The binder, a 73-residue minibinder with three helices, covers a surface made of helices, loops and short stretches of strand on a MEKHLA domain-containing protein from the Terrabacteria group. This surface mixes hydrophobic side chains with polar and charged ones.

Target sequence: MIIKLYLLDKIKPKITEISFMIPPVPDTNNQFYLGHINLLRQSYERLIGKTFGPKDLTGLSLAQAIYKAPYVVVSHSTEPDPVFNYANLTAQKLFEFPWAEFCQLPSRQSAEVPNQMERQQLLDTVTRKGFIENYQGIRIAKSGRRFWIKNVTVWNLYDTDGIYQGQGAIYSHWETIG

Starting binder: DDDDDEEDEELVREARPVARRARRRLQRAVRSGRFRPGPRSRKAQQAYFMALNSPNPRDYLQYAYVFLKLVPD

Folding the sequences together gives this model.
């Protein structure tokens, strides 16, 4: 009891100081955000029935492999104008945003507005199935450079209690436009 | 040392009910549409993300309490 009250008092002052913290870059100190990688994998497997990332890896090795993978992995959170909460190294290089900037970027600002039919089809499919495969679209890097992403998988993230946590995307093909 | 072990055990005991509370509060906020675009919802989501990815119970509790403050019942 007394130790609990003392510890909680020590923690409470730090709450106000933490409110402006940008999540640090993925590294061994934060296990490359393994908790989030597990959310991506278990949601992907549950919805799609395929393995997310290297089959033989789990734990820290998996999280590090995803962060350093030669393909893009990104995700965003649940708010109405969602902001990215994860982007691996390949995504950071492709979009020309380092981690700190990527984690402040609304996902809509990295994409061209699709035509109304394409947008509606994406929304209908992801709402109905929880995922879409073979999606494509135009994305915009920090410099304004446009590129086409192809064979994209987008899937909804649900924790083990079924609570929606956001969306992830994975793809290995892109083509610079002009 | 032994003091660090005792602190960690107490922090783990506190973290379990806090985790359940935070998950339920997030679920309510998402289902009700109470998340609004802006810095408050963004800070709340960042805190929740950091809590889920904390390597120890002290960091978990710091972020989880920030989340709970930003997303009231």
């Amino acid at each position: 009891m007394i130790i609990k009250l003392y510890l909680l008092d020590k923690i409470k002052p730090k709450i106000t100081e933490i409110s402006f913290m940008i999540p640090p870059v993925p590294d061994t100190n934060n296990q490359f955000y393994l908790g989030h990688i597990n959310l991506l994998r278990q949601s992907y497997e549950r919805l799609i029935g395929k393995t997310f990332g290297p089959k033989d890896l789990t734990g820290l090795s998996l999280a590090q492999a995803i962060y350093k993978a030669p393909y893009v992995v990104v995700s965003h959170s649940t708010e109405p104008d969602p902001v990215f909460n994860y982007a691996n190294l390949t995504a950071q290089k492709l979009f020309e945003f380092p981690w700190a900037e990527f984690c402040q970027l609304p996902s809509r600002q990295s994409a061209e507005v699709p035509n109304q039919m394409e947008r509606q089809q994406l929304l209908d499919t992801v709402t109905r199935k929880g995922f879409i495969e073979n999606y494509q679209g135009i994305r915009i890097a920090k410099s304004g450079r446009r590129f086409w992403i192809k064979n994209v998988t987008v899937w909804n993230l649900y924790d083990t209690d079924g609570i929606y946590q956001g969306q992830g995307a994975i793809y290995s093909h892109w083509e610079t436009i002009g | 040392d032994d003091d660090d072990d005792e602190e960690d055990e107490e922090l783990v005991r506190e973290a379990r009910p806090v985790a359940r509370r935070a998950r339920r509060r997030l679920q309510r906020a998402v289902r009700s549409g109470r998340f609004r675009p802006g810095p408050r919802s963004r800070k709340a989501q960042q805190a929740y993300f950091m809590a889920l990815n904390s390597p120890n119970p002290r960091d978990y509790l710091q972020y989880a309490y920030v989340f709970l403050k930003l997303v009231p019942d």

All structures and binding changes here come from computer prediction, not from experiments. Each variant mutates the baseline, the best binder so far, and is compared with it.

## Variant 1: position 14

What does Glu14→Arg do in the binder's first helix?

Prediction: The variant ranks about level with the baseline. Glu14 only grazes target Lys4, and arginine only grazes target Tyr6 and Leu7, so reversing the charge probably has little to disturb.

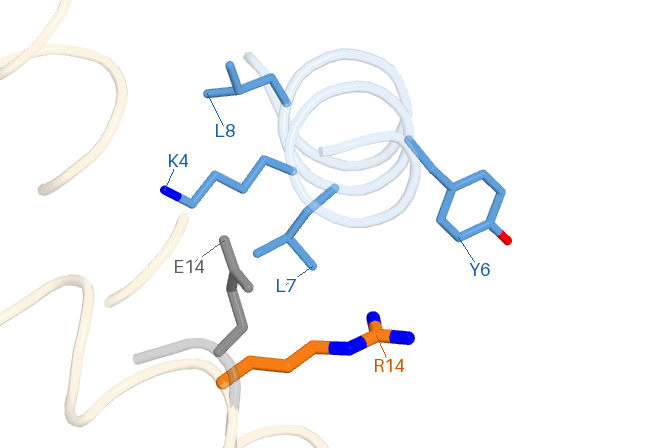
Glu14→Arg near target Lys4, Tyr6, Leu7 and Leu8, with the old side chain gray, the new one orange and target residues blue. These views use one predicted model apiece and draw its polar contacts as dashes; only those that persist from model to model count as bonds in the text.

## Variant 2: positions 30 and 45

How do Val30→Leu in helix 1 and Gln45→Phe in helix 2 fare together?

Prediction: The pair scores above the baseline and replaces it. Leucine keeps valine's contact with target Thr78. Glutamine touched target Ser77 and hydrogen-bonded to Thr78, whereas phenylalanine lies against Thr78 and Glu79. The binder shifts, bringing its Phe35 onto target Pro80. Broader packing on this loop may help, but neither mutation can be credited alone.

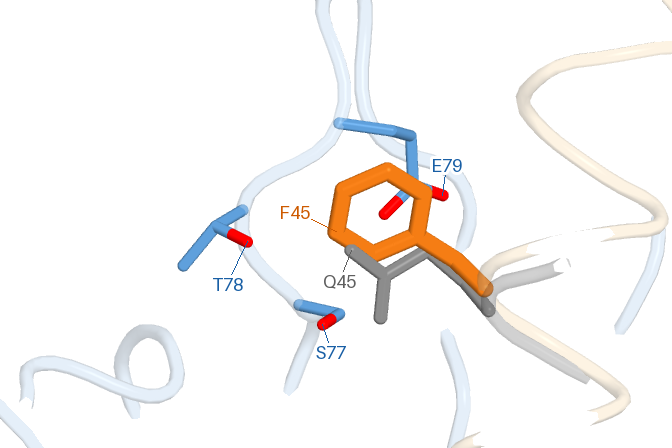
Gln45→Phe beside target Ser77, Thr78 and Glu79.

## Variant 3: position 45

What follows from Phe45→Asn?

Prediction: The mutation is tolerated, with no gain, so phenylalanine stays. Asparagine trades the ring's packing for a hydrogen bond to target Glu79, and the binder moves. The polar contact may offset the lost packing.

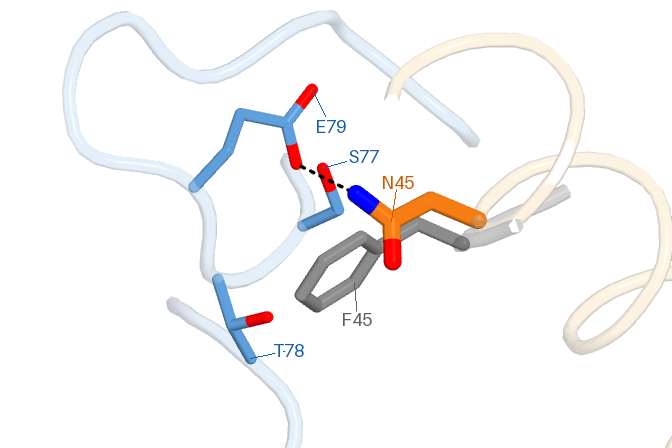
Phe45→Asn beside target Ser77, Thr78 and Glu79.

## Variant 4: position 43

How does Lys43→Asp in helix 2 compare?

Prediction: It ranks lower. Lysine brushes target Ser19 and aspartate brushes target Met21, which explains little. Elsewhere, binder Asn53 loses its packing on target Gly35, a possible indirect cost.

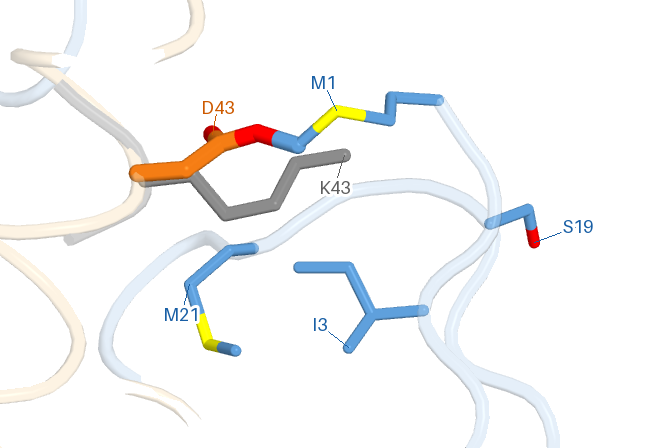
Lys43→Asp near target Ser19 and Met21.

## Variant 5: position 53

What happens with Asn53→Asp in helix 2?

Prediction: The mutation is highly damaging, and the binder can no longer be placed reliably. Asparagine rests against target Tyr33, Gly35 and His36, hydrogen-bonding to the backbone of the latter two. Aspartate is similar in shape but charged and lacks the amide's hydrogen-bond donor, which probably makes it a poor partner here.

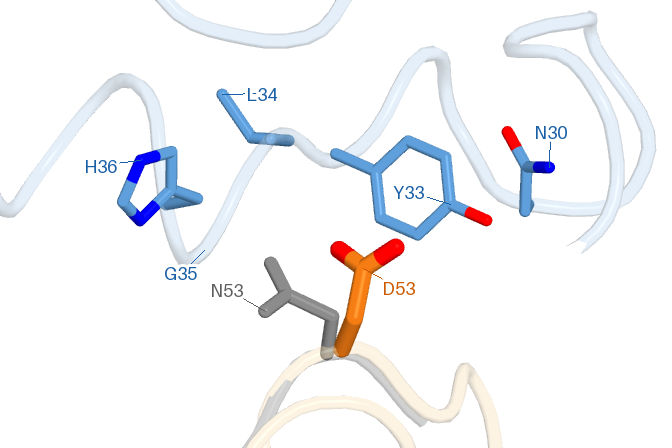
Asn53→Asp, overlaid on the baseline's pose, beside target Tyr33, Gly35 and His36.

## Variant 6: position 42

What is the effect of Arg42→His in helix 2?

Prediction: Predicted affinity increases, making this the new baseline. Histidine keeps arginine's packing on target Val83 but gives up the salt bridge to target Asp81. Meanwhile, binder Glu14 gains a salt bridge to target Lys4, and binder Tyr63 meets target Met21. The compact ring may let the binder settle more favorably.

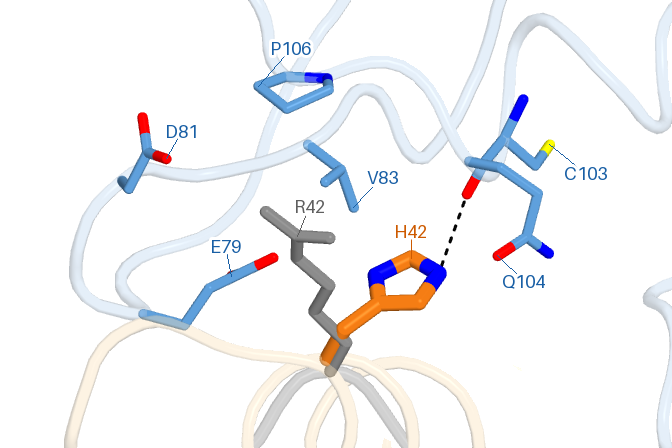
Arg42→His near target Glu79, Asp81 and Val83.

## Variant 7: position 8

How does the binder respond to Asp8→Leu in helix 1?

Prediction: It scores far below the baseline. Neither side chain makes lasting contact with the target. Binder Glu7 and Glu14 lose their packing on target Leu7 and Leu8, but the contacts do not explain so large a drop.

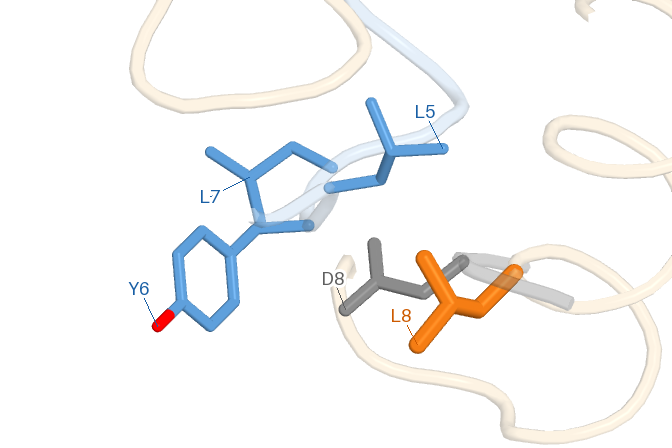
Asp8→Leu near target Leu5, Tyr6 and Leu7, with the old binder overlaid on the new pose.

## Variant 8: position 45

Where does Phe45→Arg rank?

Prediction: This variant is inferior by the score. Arginine hydrogen-bonds to target Thr78 and lies against Glu79 without forming a salt bridge. The binder shifts and its first helix changes partners. A long, flexible side chain may steady this loop less well than the ring.

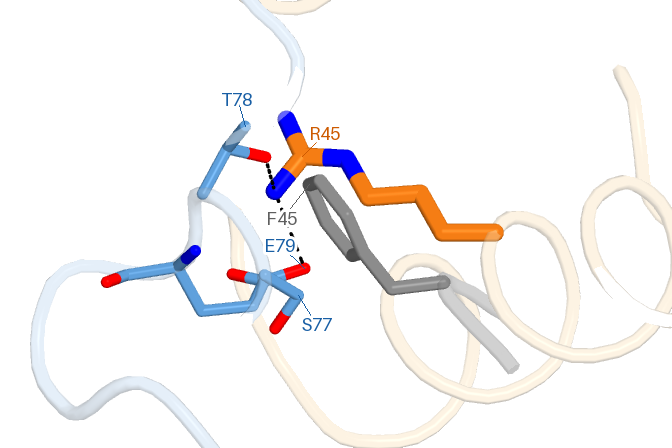
Phe45→Arg beside target Ser77, Thr78 and Glu79.

## Variant 9: positions 7 and 43

What comes of pairing Glu7→Arg in helix 1 with Lys43→Ile?

Prediction: Predicted affinity decreases sharply. Glu7 lay against target Leu7, and Lys43 skimmed target Ile18, Ser19 and Met21, but neither replacement keeps a stable contact. Binder Lys69 and Leu70 also leave target Ile18. Either mutation, or both, could be responsible.

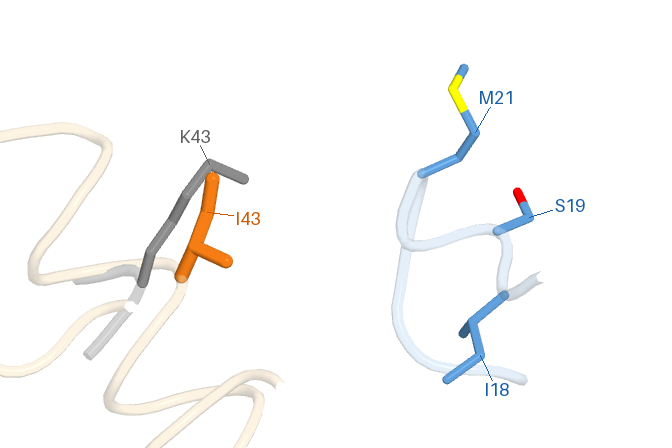
Lys43→Ile near target Ile18, Ser19 and Met21.

## Variant 10: position 43

What about Lys43→Leu by itself?

Prediction: The variant scores below the baseline. Like lysine, leucine lightly touches target Ile18 and Ser19, but it misses Met21. Since aspartate also fares worse, lysine's reach or positive charge may matter more than its faint contacts suggest.

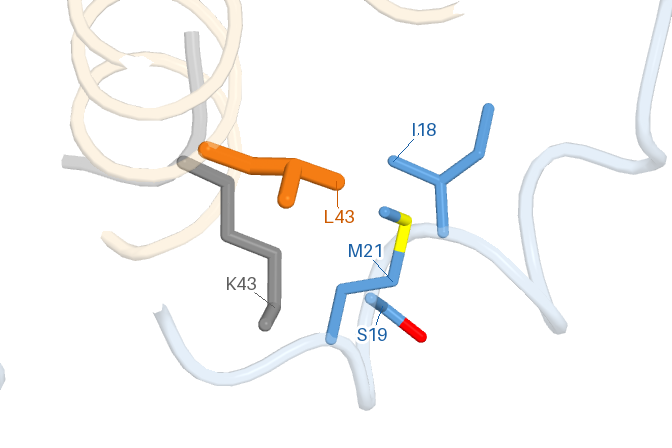
Lys43→Leu near target Ile18, Ser19 and Met21.

## Variant 11: positions 49 and 53

What do Phe49→Ser and Asn53→Ile do together in helix 2?

Prediction: They are severely damaging, leaving no dependable binding arrangement. Phe49 nestled against target Tyr33, His36 and Asn85, while Asn53 hydrogen-bonded to the backbone of target His36. Serine is too small to replace the ring, and isoleucine's side chain cannot hydrogen-bond. Both losses may contribute.

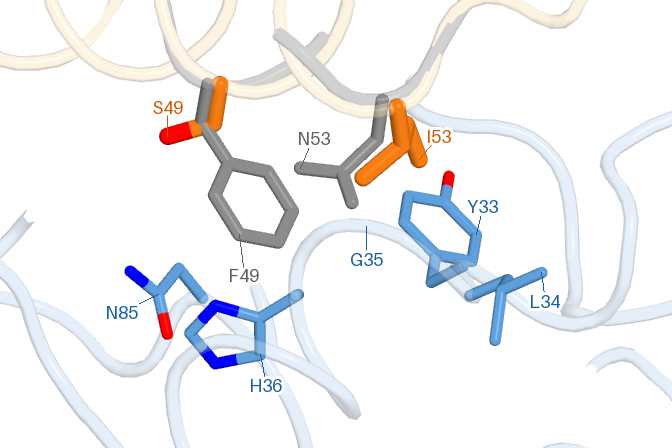
Phe49→Ser and Asn53→Ile, overlaid on the baseline's pose, near target Tyr33, Gly35, His36 and Asn85.

## Variant 12: positions 14 and 45

How does Glu14→Ile combine with Phe45→Tyr?

Prediction: The combination ranks lower. Isoleucine touches target Lys4 and Leu7 but cannot keep glutamate's salt bridge to Lys4. Tyrosine retains the ring's contacts with target Thr78 and Glu79 and adds Ser77. The lost charge pair or the added hydroxyl could each carry the cost.

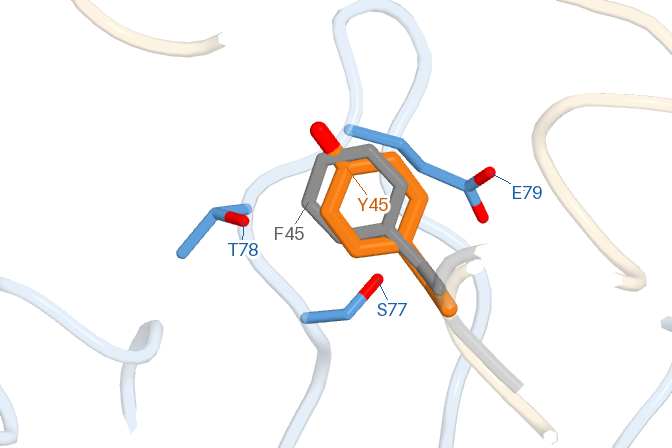
Phe45→Tyr beside target Ser77, Thr78 and Glu79.

## Variant 13: position 27

What does Gln27→Leu in helix 1 change?

Prediction: The variant ranks far lower, and its placement on the target is uncertain. Glutamine makes only glancing contact with target Ile163, too little to explain this. Its polarity may suit that loop, which also carries Asp159 and Asp161.

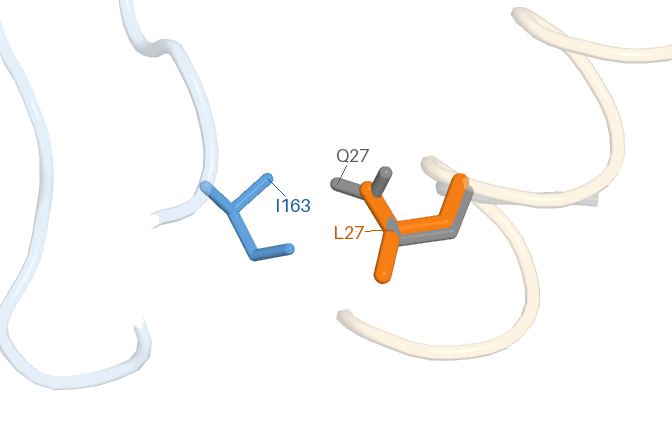
Gln27→Leu, overlaid on the baseline's pose, near target Ile163.

## Variant 14: position 49

How does Phe49→Leu fare?

Prediction: Predicted affinity decreases steeply. Leucine still reaches target Tyr33, His36 and Asn85, but the binder adopts a different pose. Hydrophobicity alone seems insufficient, and the broad, flat ring probably helps set the binder's orientation.

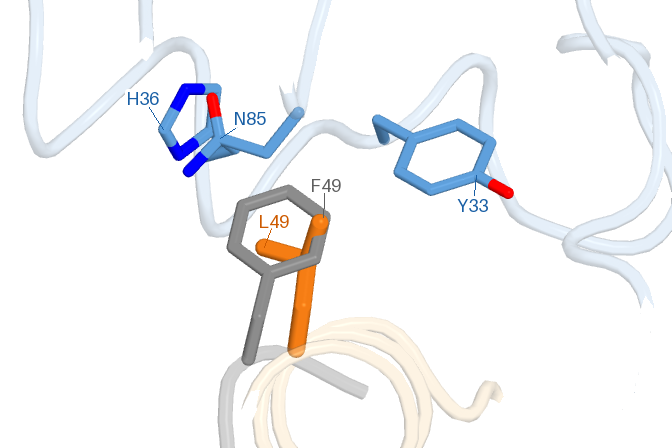
Phe49→Leu among target Tyr33, His36 and Asn85.

## Variant 15: position 11

What results from Leu11→Ile in helix 1?

Prediction: The score is essentially unchanged, and the baseline stands. Leucine's contact with target Leu7 disappears, while binder His42 gains a hydrogen bond to target Glu79. The lost contact may be minor, or compensated.

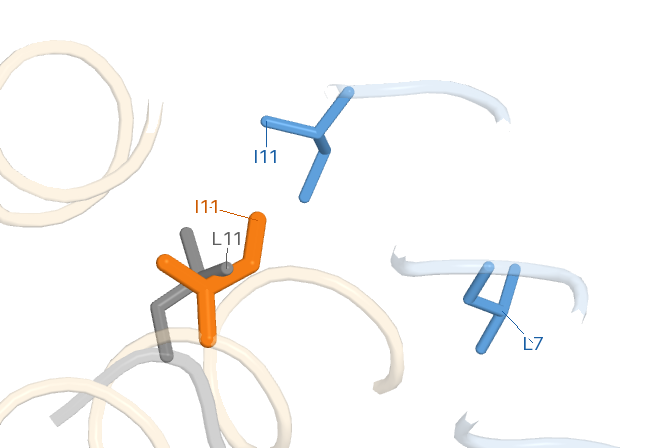
Leu11→Ile near target Leu7 and Ile11.

## Variant 16: position 63

What does Tyr63→Asn do in helix 3?

Prediction: It is tolerated without advantage, so tyrosine remains. The ring leans on target Met21, which the smaller asparagine hardly reaches. This aromatic contact appears dispensable, although binder His42 again gains a hydrogen bond to target Glu79.

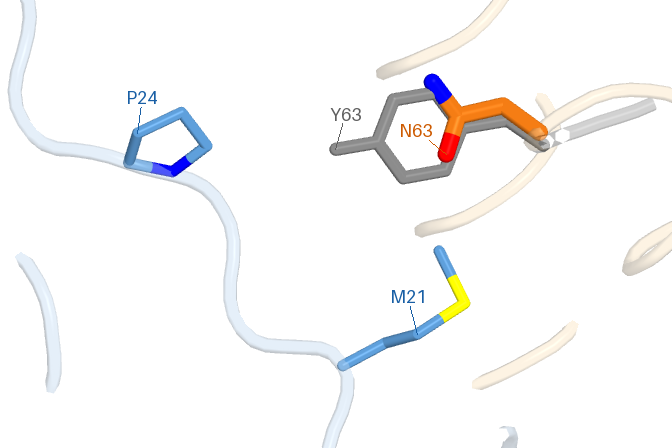
Tyr63→Asn near target Met21 and Pro24.

## Variant 17: position 45

How does Phe45→Leu compare?

Prediction: It is markedly inferior by the score. Leucine contacts target Ser77 and Glu79 but loses Thr78. Asparagine was tolerated in an earlier baseline, so size alone is an unlikely explanation. Leucine may fail to offer either the ring's flat surface or a hydrogen bond.

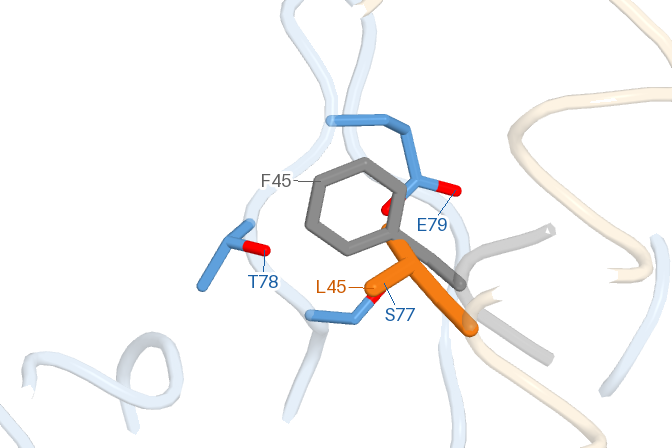
Phe45→Leu beside target Ser77, Thr78 and Glu79.

## Variant 18: position 71

What happens with Val71→Thr in the binder's tail?

Prediction: The mutation is advantageous and joins the baseline. Neither residue holds a contact with the target. The binder shifts, pairing its Glu7 with target Lys10 and its Val18 with target Leu7, while its Glu14 leaves target Lys4 and Leu8. The benefit seems indirect, and its cause is unclear.

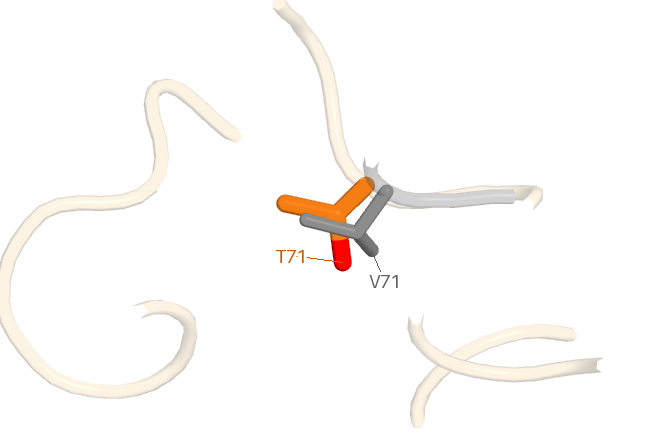
Val71→Thr, with no target residue close enough to be drawn.

## The resulting binder

Variant 18 is the best overall, ranking far above the start with a confidently predicted interface. It carries Val30→Leu, Arg42→His, Gln45→Phe and Val71→Thr.

Final binder: DDDDDEEDEELVREARPVARRARRRLQRALRSGRFRPGPRSHKAFQAYFMALNSPNPRDYLQYAYVFLKLTPD

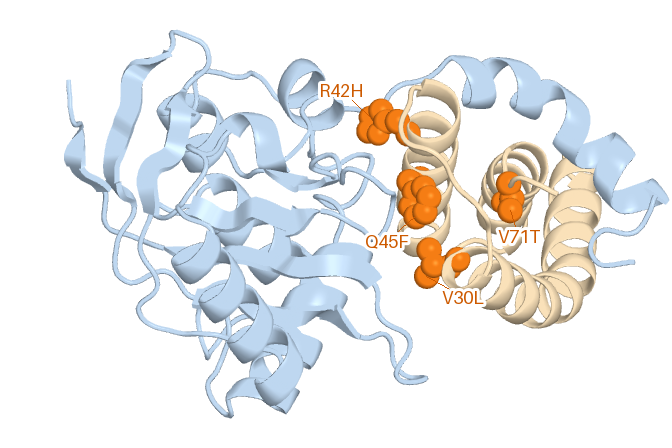
The final complex, with the target pale blue, the binder pale orange and side chains that differ from the start as orange spheres.

## What this target wants

The predictions favor an interface centered on binder helix 2. Position 49 suits an aromatic ring against target Tyr33, His36 and Asn85, and position 53 a neutral amide that hydrogen-bonds to the backbone of target Gly35 and His36. Binder Met50, never varied, covers target Pro23, Pro24 and Tyr33.

Along the same helix, histidine is preferred to arginine at 42, beside target Val83. Lysine is favored at 43, where it finally hydrogen-bonds to the backbone of target Met21. Position 45 accepts phenylalanine against target Thr78 and Glu79, or asparagine in the one baseline where it was tried.

On the flanks, binder Gln27 ends up hydrogen-bonding to target Asp159 and Asp161, which argues for keeping it polar. Binder Tyr65 and Val66, also unvaried, supply hydrophobic packing on target Ile15 and Ile18.

The predictions disfavor leucine at binder positions 8, 27, 43, 45 and 49, aspartate at 43 and 53, and arginine at 45. Residues with little or no target contact still deserve care, since Asp8 and Thr71 are both favored over hydrophobic alternatives.